# Changing a minibinder against a Hymenobacter DUF5675 protein

The target is a DUF5675 family protein from Hymenobacter: MKTATLVVTRKWLSKKCTVGQLTLNGILFCYTLEDVVRKSGEAKVHSATAIPAGTYPVILNISNRFKKLMPLVQNVPGFAGVRIHPGNTAADTQGCLLVGLSKMQTNDKIYNSQAAYEQLMAKLVEFDRITLTIQ

The starting design is an 83-residue minibinder: QKLTEKEVKRKIAENLKEILEAAKKDLKEGNIKDFNLQGPPERKKVLAKIMKKQLEFKEKNKGLSEKEAFIKFLKMMIKELEK

Folding the sequences together gives this model.
């Protein structure tokens, strides 16, 4: 059984969004962008809150919403339909994890998201199982 | 559990048929049971084919709406899997 272990390390947290780095099996792969990380006891803002830190199973299936094969993050408390997908800013996230090849210096945006996503998918399909850890 | 290639293809085709019906009705994806396309070698073969055909289909069908292209893609994949 060949496992893709994805680790997102949240490095730049702001009131606008959360930018981090993604490794695949310990090797730096790309940048990430998520919604705002909210503290325990802080009210969840629907469609604008990053998922809780933790380790999640990920499957590949076809999304009717996005009309293509995509990663789906499973077992996220309080969230449904969490995908890894292309997008550049917090407005594109809606609780999902965005990927990009580079980031803006101010950490408000990521770039080359479609290319990053395609490169990630090309690797992920080579594995039997995917896990995602967000830390 | 070890499934034959034919059984794997049938299970995937049935999942795609559920997605196809939801796409025709503009239903949100939350009503379709999640089906992981990754797994043992037989699933990997189908997954690789889906990925390849998805890319080729997008290029060949730029004149269609996103929904029309998706429906056409799903029908093509179901036919391929049921050969």
């Amino acid at each position: 059984m060949k496992t893709a272990t994805l680790v997102v390390t949240r490095k730049w947290l702001s009131k606008k969004c959360t930018v981090g780095q993604l490794t695949l099996n310990g090797i730096l792969f790309c940048y990430t962008l998520e919604d705002v990380v909210r503290k325990s006891g802080e009210a969840k803002v629907h469609s604008a809150t990053a998922i809780p830190a933790g380790t999640y199973p990920v499957i590949l299936n076809i999304s009717n919403r996005f009309k293509k094969l995509m990663p789906l993050v499973q077992n996220v408390p309080g969230f449904a339909g969490v995908r890894i997908h292309p997008g550049n800013t917090a407005a594109d996230t809606q609780g999902c994890l965005l990927v990009g090849l580079s980031k803006m210096q101010t950490n408000d945006k990521i770039y080359n998201s479609q290319a990053a996503y395609e490169q990630l998918m090309a690797k992920l399909v080579e594995f039997d199982r995917i896990t995602l850890t967000i830390q | 559990q070890k499934l034959t290639e034919k059984e794997v293809k049938r299970k995937i085709a049935e999942n795609l048929k559920e997605i196809l019906e939801a796409a025709k009705k503009d239903l949100k994806e939350g009503n379709i049971k999640d089906f992981n396309l990754q797994g043992p070698p037989e699933r990997k073969k189908v997954l690789a084919k889906i990925m390849k055909k998805q890319l080729e289909f997008k290029e060949k069908n730029k004149g269609l709406s996103e929904k029309e292209a998706f429906i056409k893609f799903l029908k093509m994949m179901i036919k391929e899997l049921e050969k």

The site spans the target's strand and loop residues from I59 to L69, a helix bearing M121 and V125, and the segment running on to I130. The binder meets it with three helices and a long loop. All structures and binding effects here are computed, and would need experiments to confirm them.

## F35→D

How does aspartate fare in the binder's loop? F35→D is predicted to be neutral. The ring only grazes target I59, L60 and N61, and aspartate makes no steady contact. Binder N36 and L37 lose hydrogen bonds to the target L60 backbone, but binder R43 gains one, perhaps compensating.

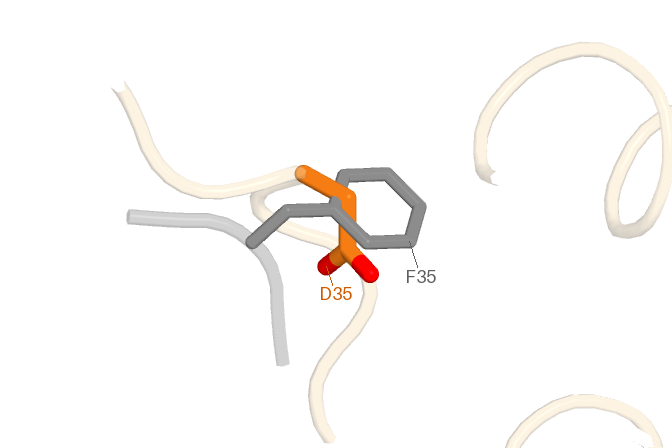
F35→D, with no target residue close enough to draw; close-ups show old side chains gray, new ones orange and target residues blue. Throughout, dashed lines are the polar contacts of just the one model drawn; the text goes by what most predictions agree on, which may be fewer bonds.

## M51→P

What does proline do in helix 2? With M51→P, the modelled interface deteriorates. Methionine packs against target L69, M121 and V125, while proline reaches only L69. The lost nonpolar coverage probably matters, and proline may also strain the helix.

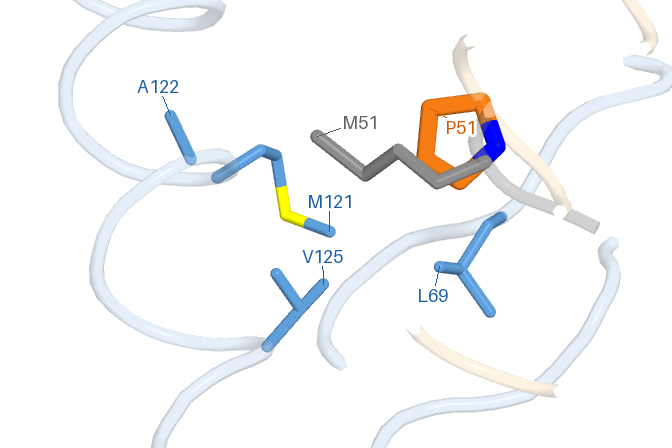
M51→P beside target L69, M121, A122 and V125.

## Q54→N

What follows from a shorter amide in helix 2? The Q54→N mutant ranks lower. Glutamine lies against target K68 and hydrogen-bonds to the L69 backbone. Asparagine, one carbon shorter, holds neither contact, apparently for lack of reach.

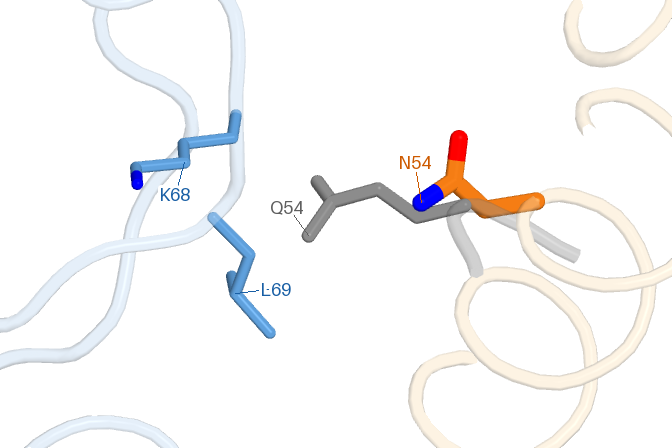
Q54→N with target K68 and L69.

## L47→I

Does branching matter at this helix 2 position? L47→I leaves the ranking about level. Leucine touches target L69 and V125. Isoleucine keeps V125 while binder I50 picks up L69, so the patch seems to stay covered.

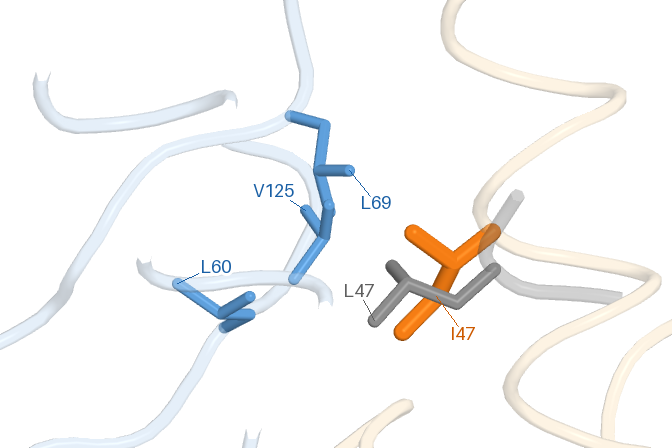
L47→I near target L60, L69 and V125.

## L47→A

And alanine at the same position? L47→A is predicted to be deleterious. Its methyl group scarcely reaches target L69 and V125, although binder L37 now meets L69. Alongside the isoleucine result, this suggests a need for nonpolar bulk, with some freedom of shape.

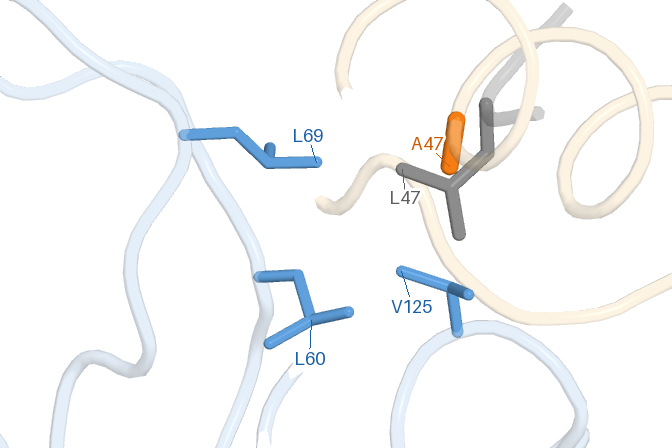
L47→A near target L60, L69 and V125.

## F70→D

How does a charge fare in helix 3? F70→D ranks far lower. The ring rests on target I62, N64 and K67, whereas aspartate keeps only K67. Binder L27 and E29 also lose hydrogen bonds to target N64 and S63, suggesting that the ring helps seat the binder's loop.

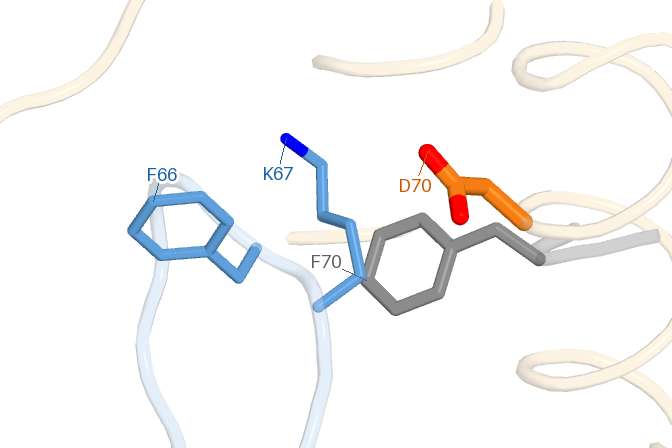
F70→D by target F66 and K67, with the old binder overlaid on the new pose.

## F70→N

What about an uncharged amide here? The modelled interface deteriorates sharply with F70→N. Asparagine likewise touches only target K67, and the same loop hydrogen bonds disappear. The missing ring therefore seems a likelier cause than charge.

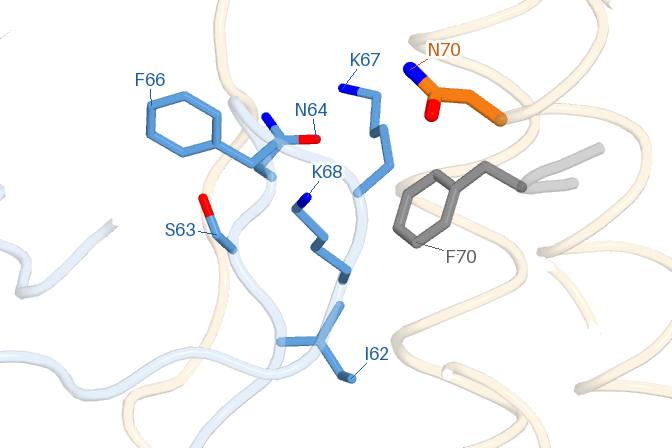
F70→N among target I62, S63, N64, F66, K67 and K68.

## M51→D

How does helix 2 respond to aspartate? M51→D is predicted to be strongly deleterious. Aspartate gives up target M121 and V125 and only brushes L69, while binder K44 loses its hydrogen bond to the target E126 backbone. A short, charged group probably suits this greasy patch poorly.

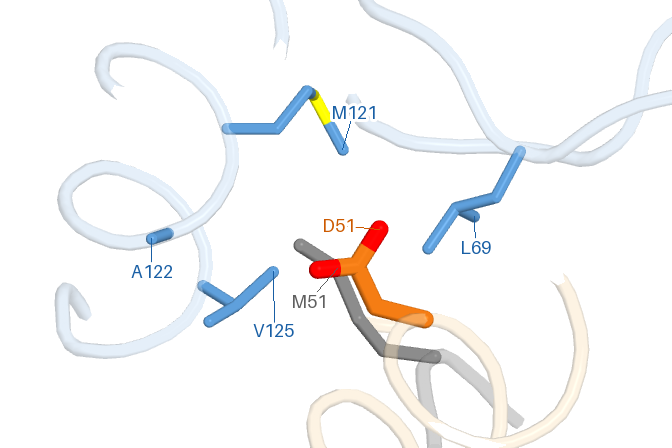
M51→D beside target L69, M121, A122 and V125.

## F35→W

What does a larger ring do in the loop? F35→W ranks below the running best. Like phenylalanine, tryptophan only skims target L60 and N61. The contacts do not explain the drop.

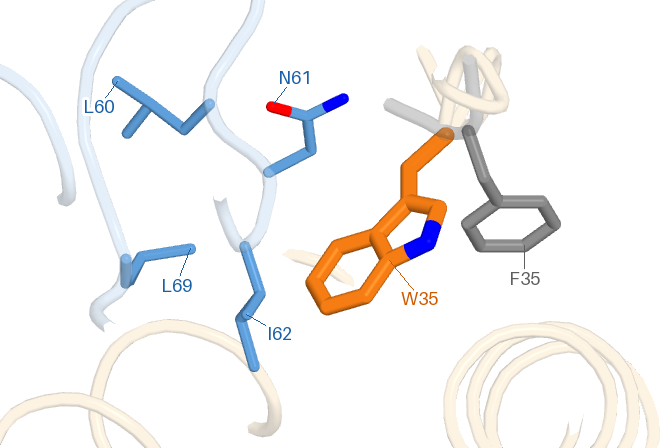
F35→W near target L60, N61, I62 and L69.

## F70→I

How does a branched hydrocarbon compare with the ring in helix 3? F70→I ranks far lower. No reliable pose emerges, so its contacts cannot be read. Taken with the polar mutants, it suggests that covering target I62, N64 and K67 calls for the ring's size or flatness as well as its nonpolar character.

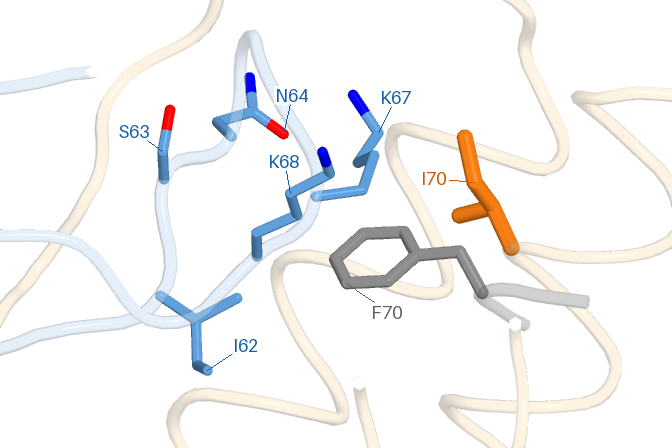
F70→I among target I62, S63, N64, K67 and K68.

## L37→S

What happens with serine in the loop? L37→S makes the modelled interface deteriorate greatly. Leucine packs on target N61 and pairs backbone to backbone with L60; serine merely grazes I59 and D128. Binder E29 also loses its hydrogen bond to target S63 and salt bridge to R83. Serine retains the same backbone groups, so leucine's side chain presumably holds the loop in position.

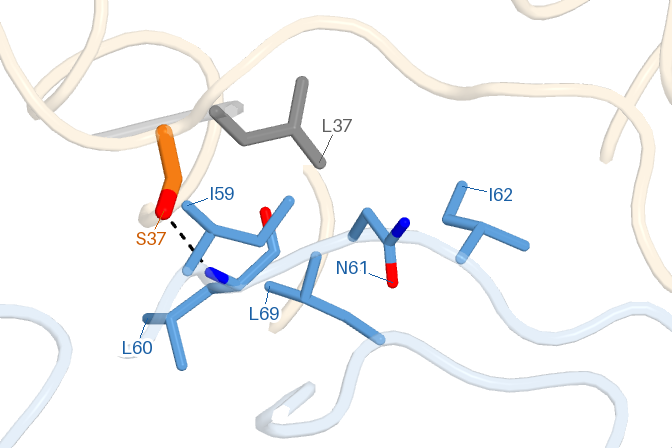
L37→S with target I59, L60, N61, I62 and L69.

## F35→Y

Does a hydroxyl on the loop's ring make a difference? F35→Y ranks about even with the running best. Tyrosine keeps the same faint contact with target I59, L60 and N61, consistent with a peripheral position.

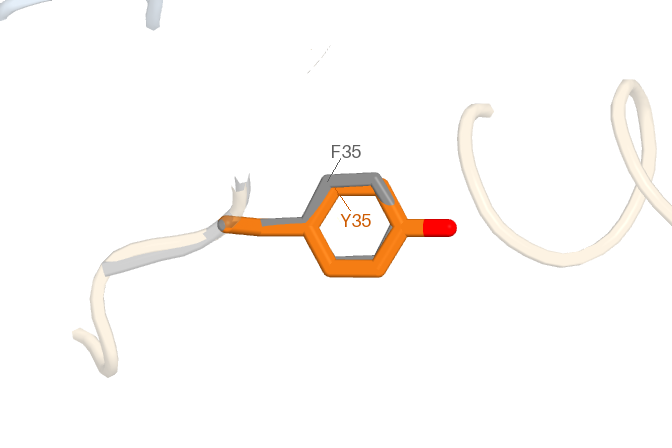
F35→Y, with no target residue near enough to draw.

## L16→V

How does valine fare in helix 1? The L16→V mutant ranks far lower. Both residues hardly touch target I62, so direct contacts do not account for this. Binder Q38 loses a hydrogen bond to the target L124 backbone, which may reflect altered packing within the binder.

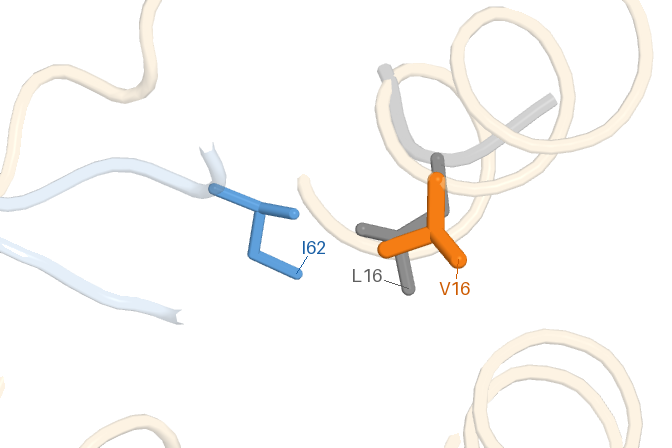
L16→V next to target I62.

## K44→Y

What does trading a charge for a ring do in helix 2? K44→Y is predicted to be highly deleterious. Lysine forms a salt bridge with target D128 and a hydrogen bond to the E126 backbone. Tyrosine instead packs on L60 and D128, and the pose shifts: binder D34 takes up target N64 and R83 while binder L27 and E29 lose hydrogen bonds. Lysine's charge likely helps fix the binder's orientation.

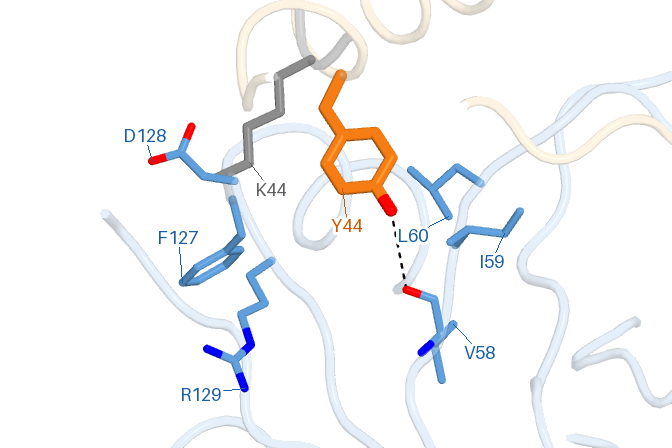
K44→Y by target V58, I59, L60, F127, D128 and R129, with the old binder overlaid on the new pose.

## A23→L

What does a bigger side chain do in helix 1? The modelled interface deteriorates steeply with A23→L. Alanine barely meets target N64, whereas leucine packs against it, and binder K67 comes against target K67. Crowding or like-charge repulsion may outweigh the added contact.

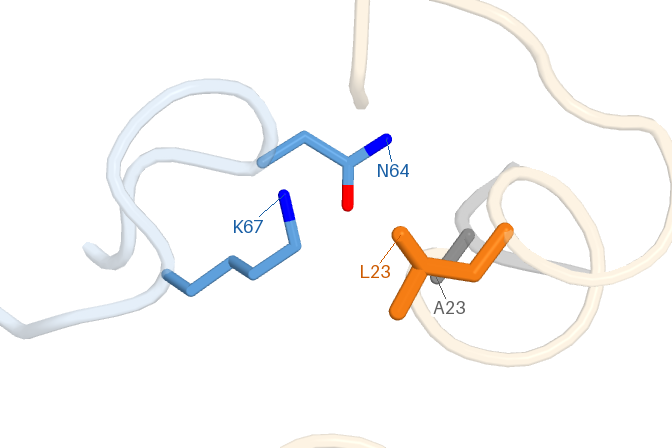
A23→L with target N64 and K67.

## E42→P

How does proline fare early in helix 2? E42→P ranks higher and is carried forward as the running best. Neither residue steadily touches the target, but binder D34, L37 and Q38 gain packing on target L72, I62 and F127, respectively. Proline often suits a helix's first turn and may steady the preceding loop, though the contacts cannot establish that.

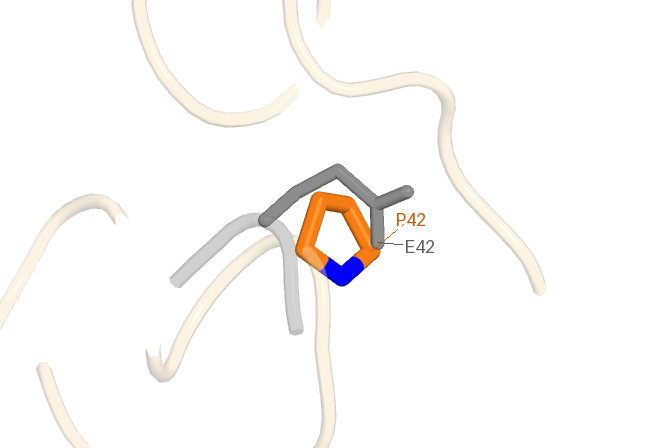
E42→P, with no target residue close enough to show.

## M51→F

What does a ring do in the middle of helix 2? Made on the design carrying P42, M51→F is predicted to be beneficial and becomes the running best. In that design methionine touches target M121 and V125; phenylalanine covers both and adds L69 and A122. A broad nonpolar face appears to fill this patch, which proline and aspartate left largely uncovered.

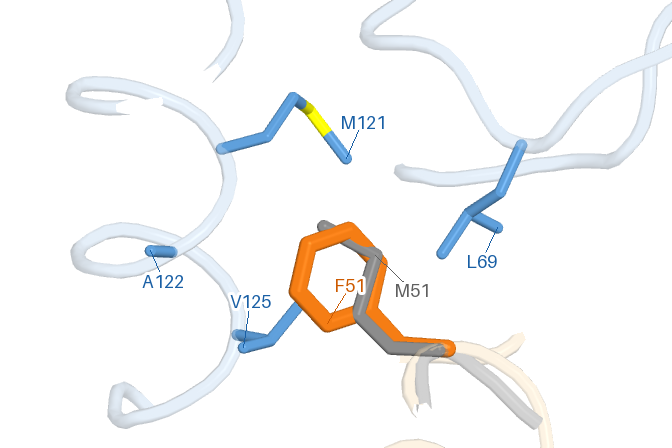
M51→F beside target L69, M121, A122 and V125.

## What the target wants from a binder

The best design overall carries E42→P and M51→F and ranks above the start, with a confidently predicted interface: QKLTEKEVKRKIAENLKEILEAAKKDLKEGNIKDFNLQGPPPRKKVLAKIFKKQLEFKEKNKGLSEKEAFIKFLKMMIKELEK

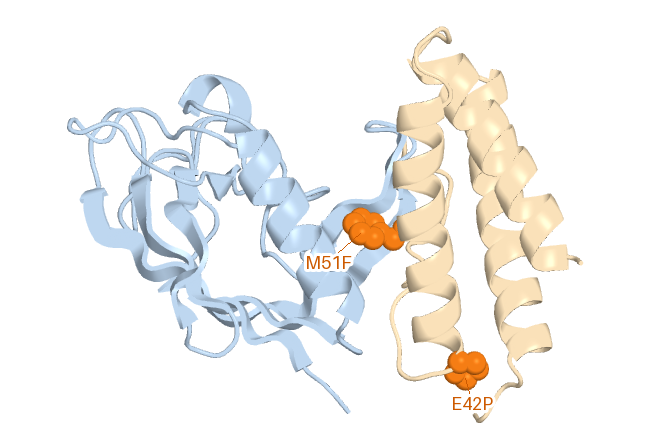
The final complex, with the target pale blue, the binder pale orange and the changed side chains as orange spheres.

The predictions favor phenylalanine at two binder positions: 51, over target L69, M121, A122 and V125, and 70, against target I62, N64 and K67. Binder position 47 needs a medium nonpolar side chain, leucine or isoleucine, and L37 appears to seat the loop along target L60 and N61.

Around these, the models favor long polar side chains: binder K44 for target D128 and the E126 backbone, and binder Q54 for the target L69 backbone. Binder E29 and Q38 add polar contacts, though neither is varied here. With little or no direct contact, the preferred binder residues are proline at 42, leucine at 16 and alanine at 23, while position 35 accepts phenylalanine, tyrosine or aspartate.

The predictions argue against small or polar residues at binder positions 37, 51 and 70, and against isoleucine at 70. They also disfavor shortening 16, 47 or 54, tyrosine at 44, and extra bulk in the form of leucine at 23 or tryptophan at 35.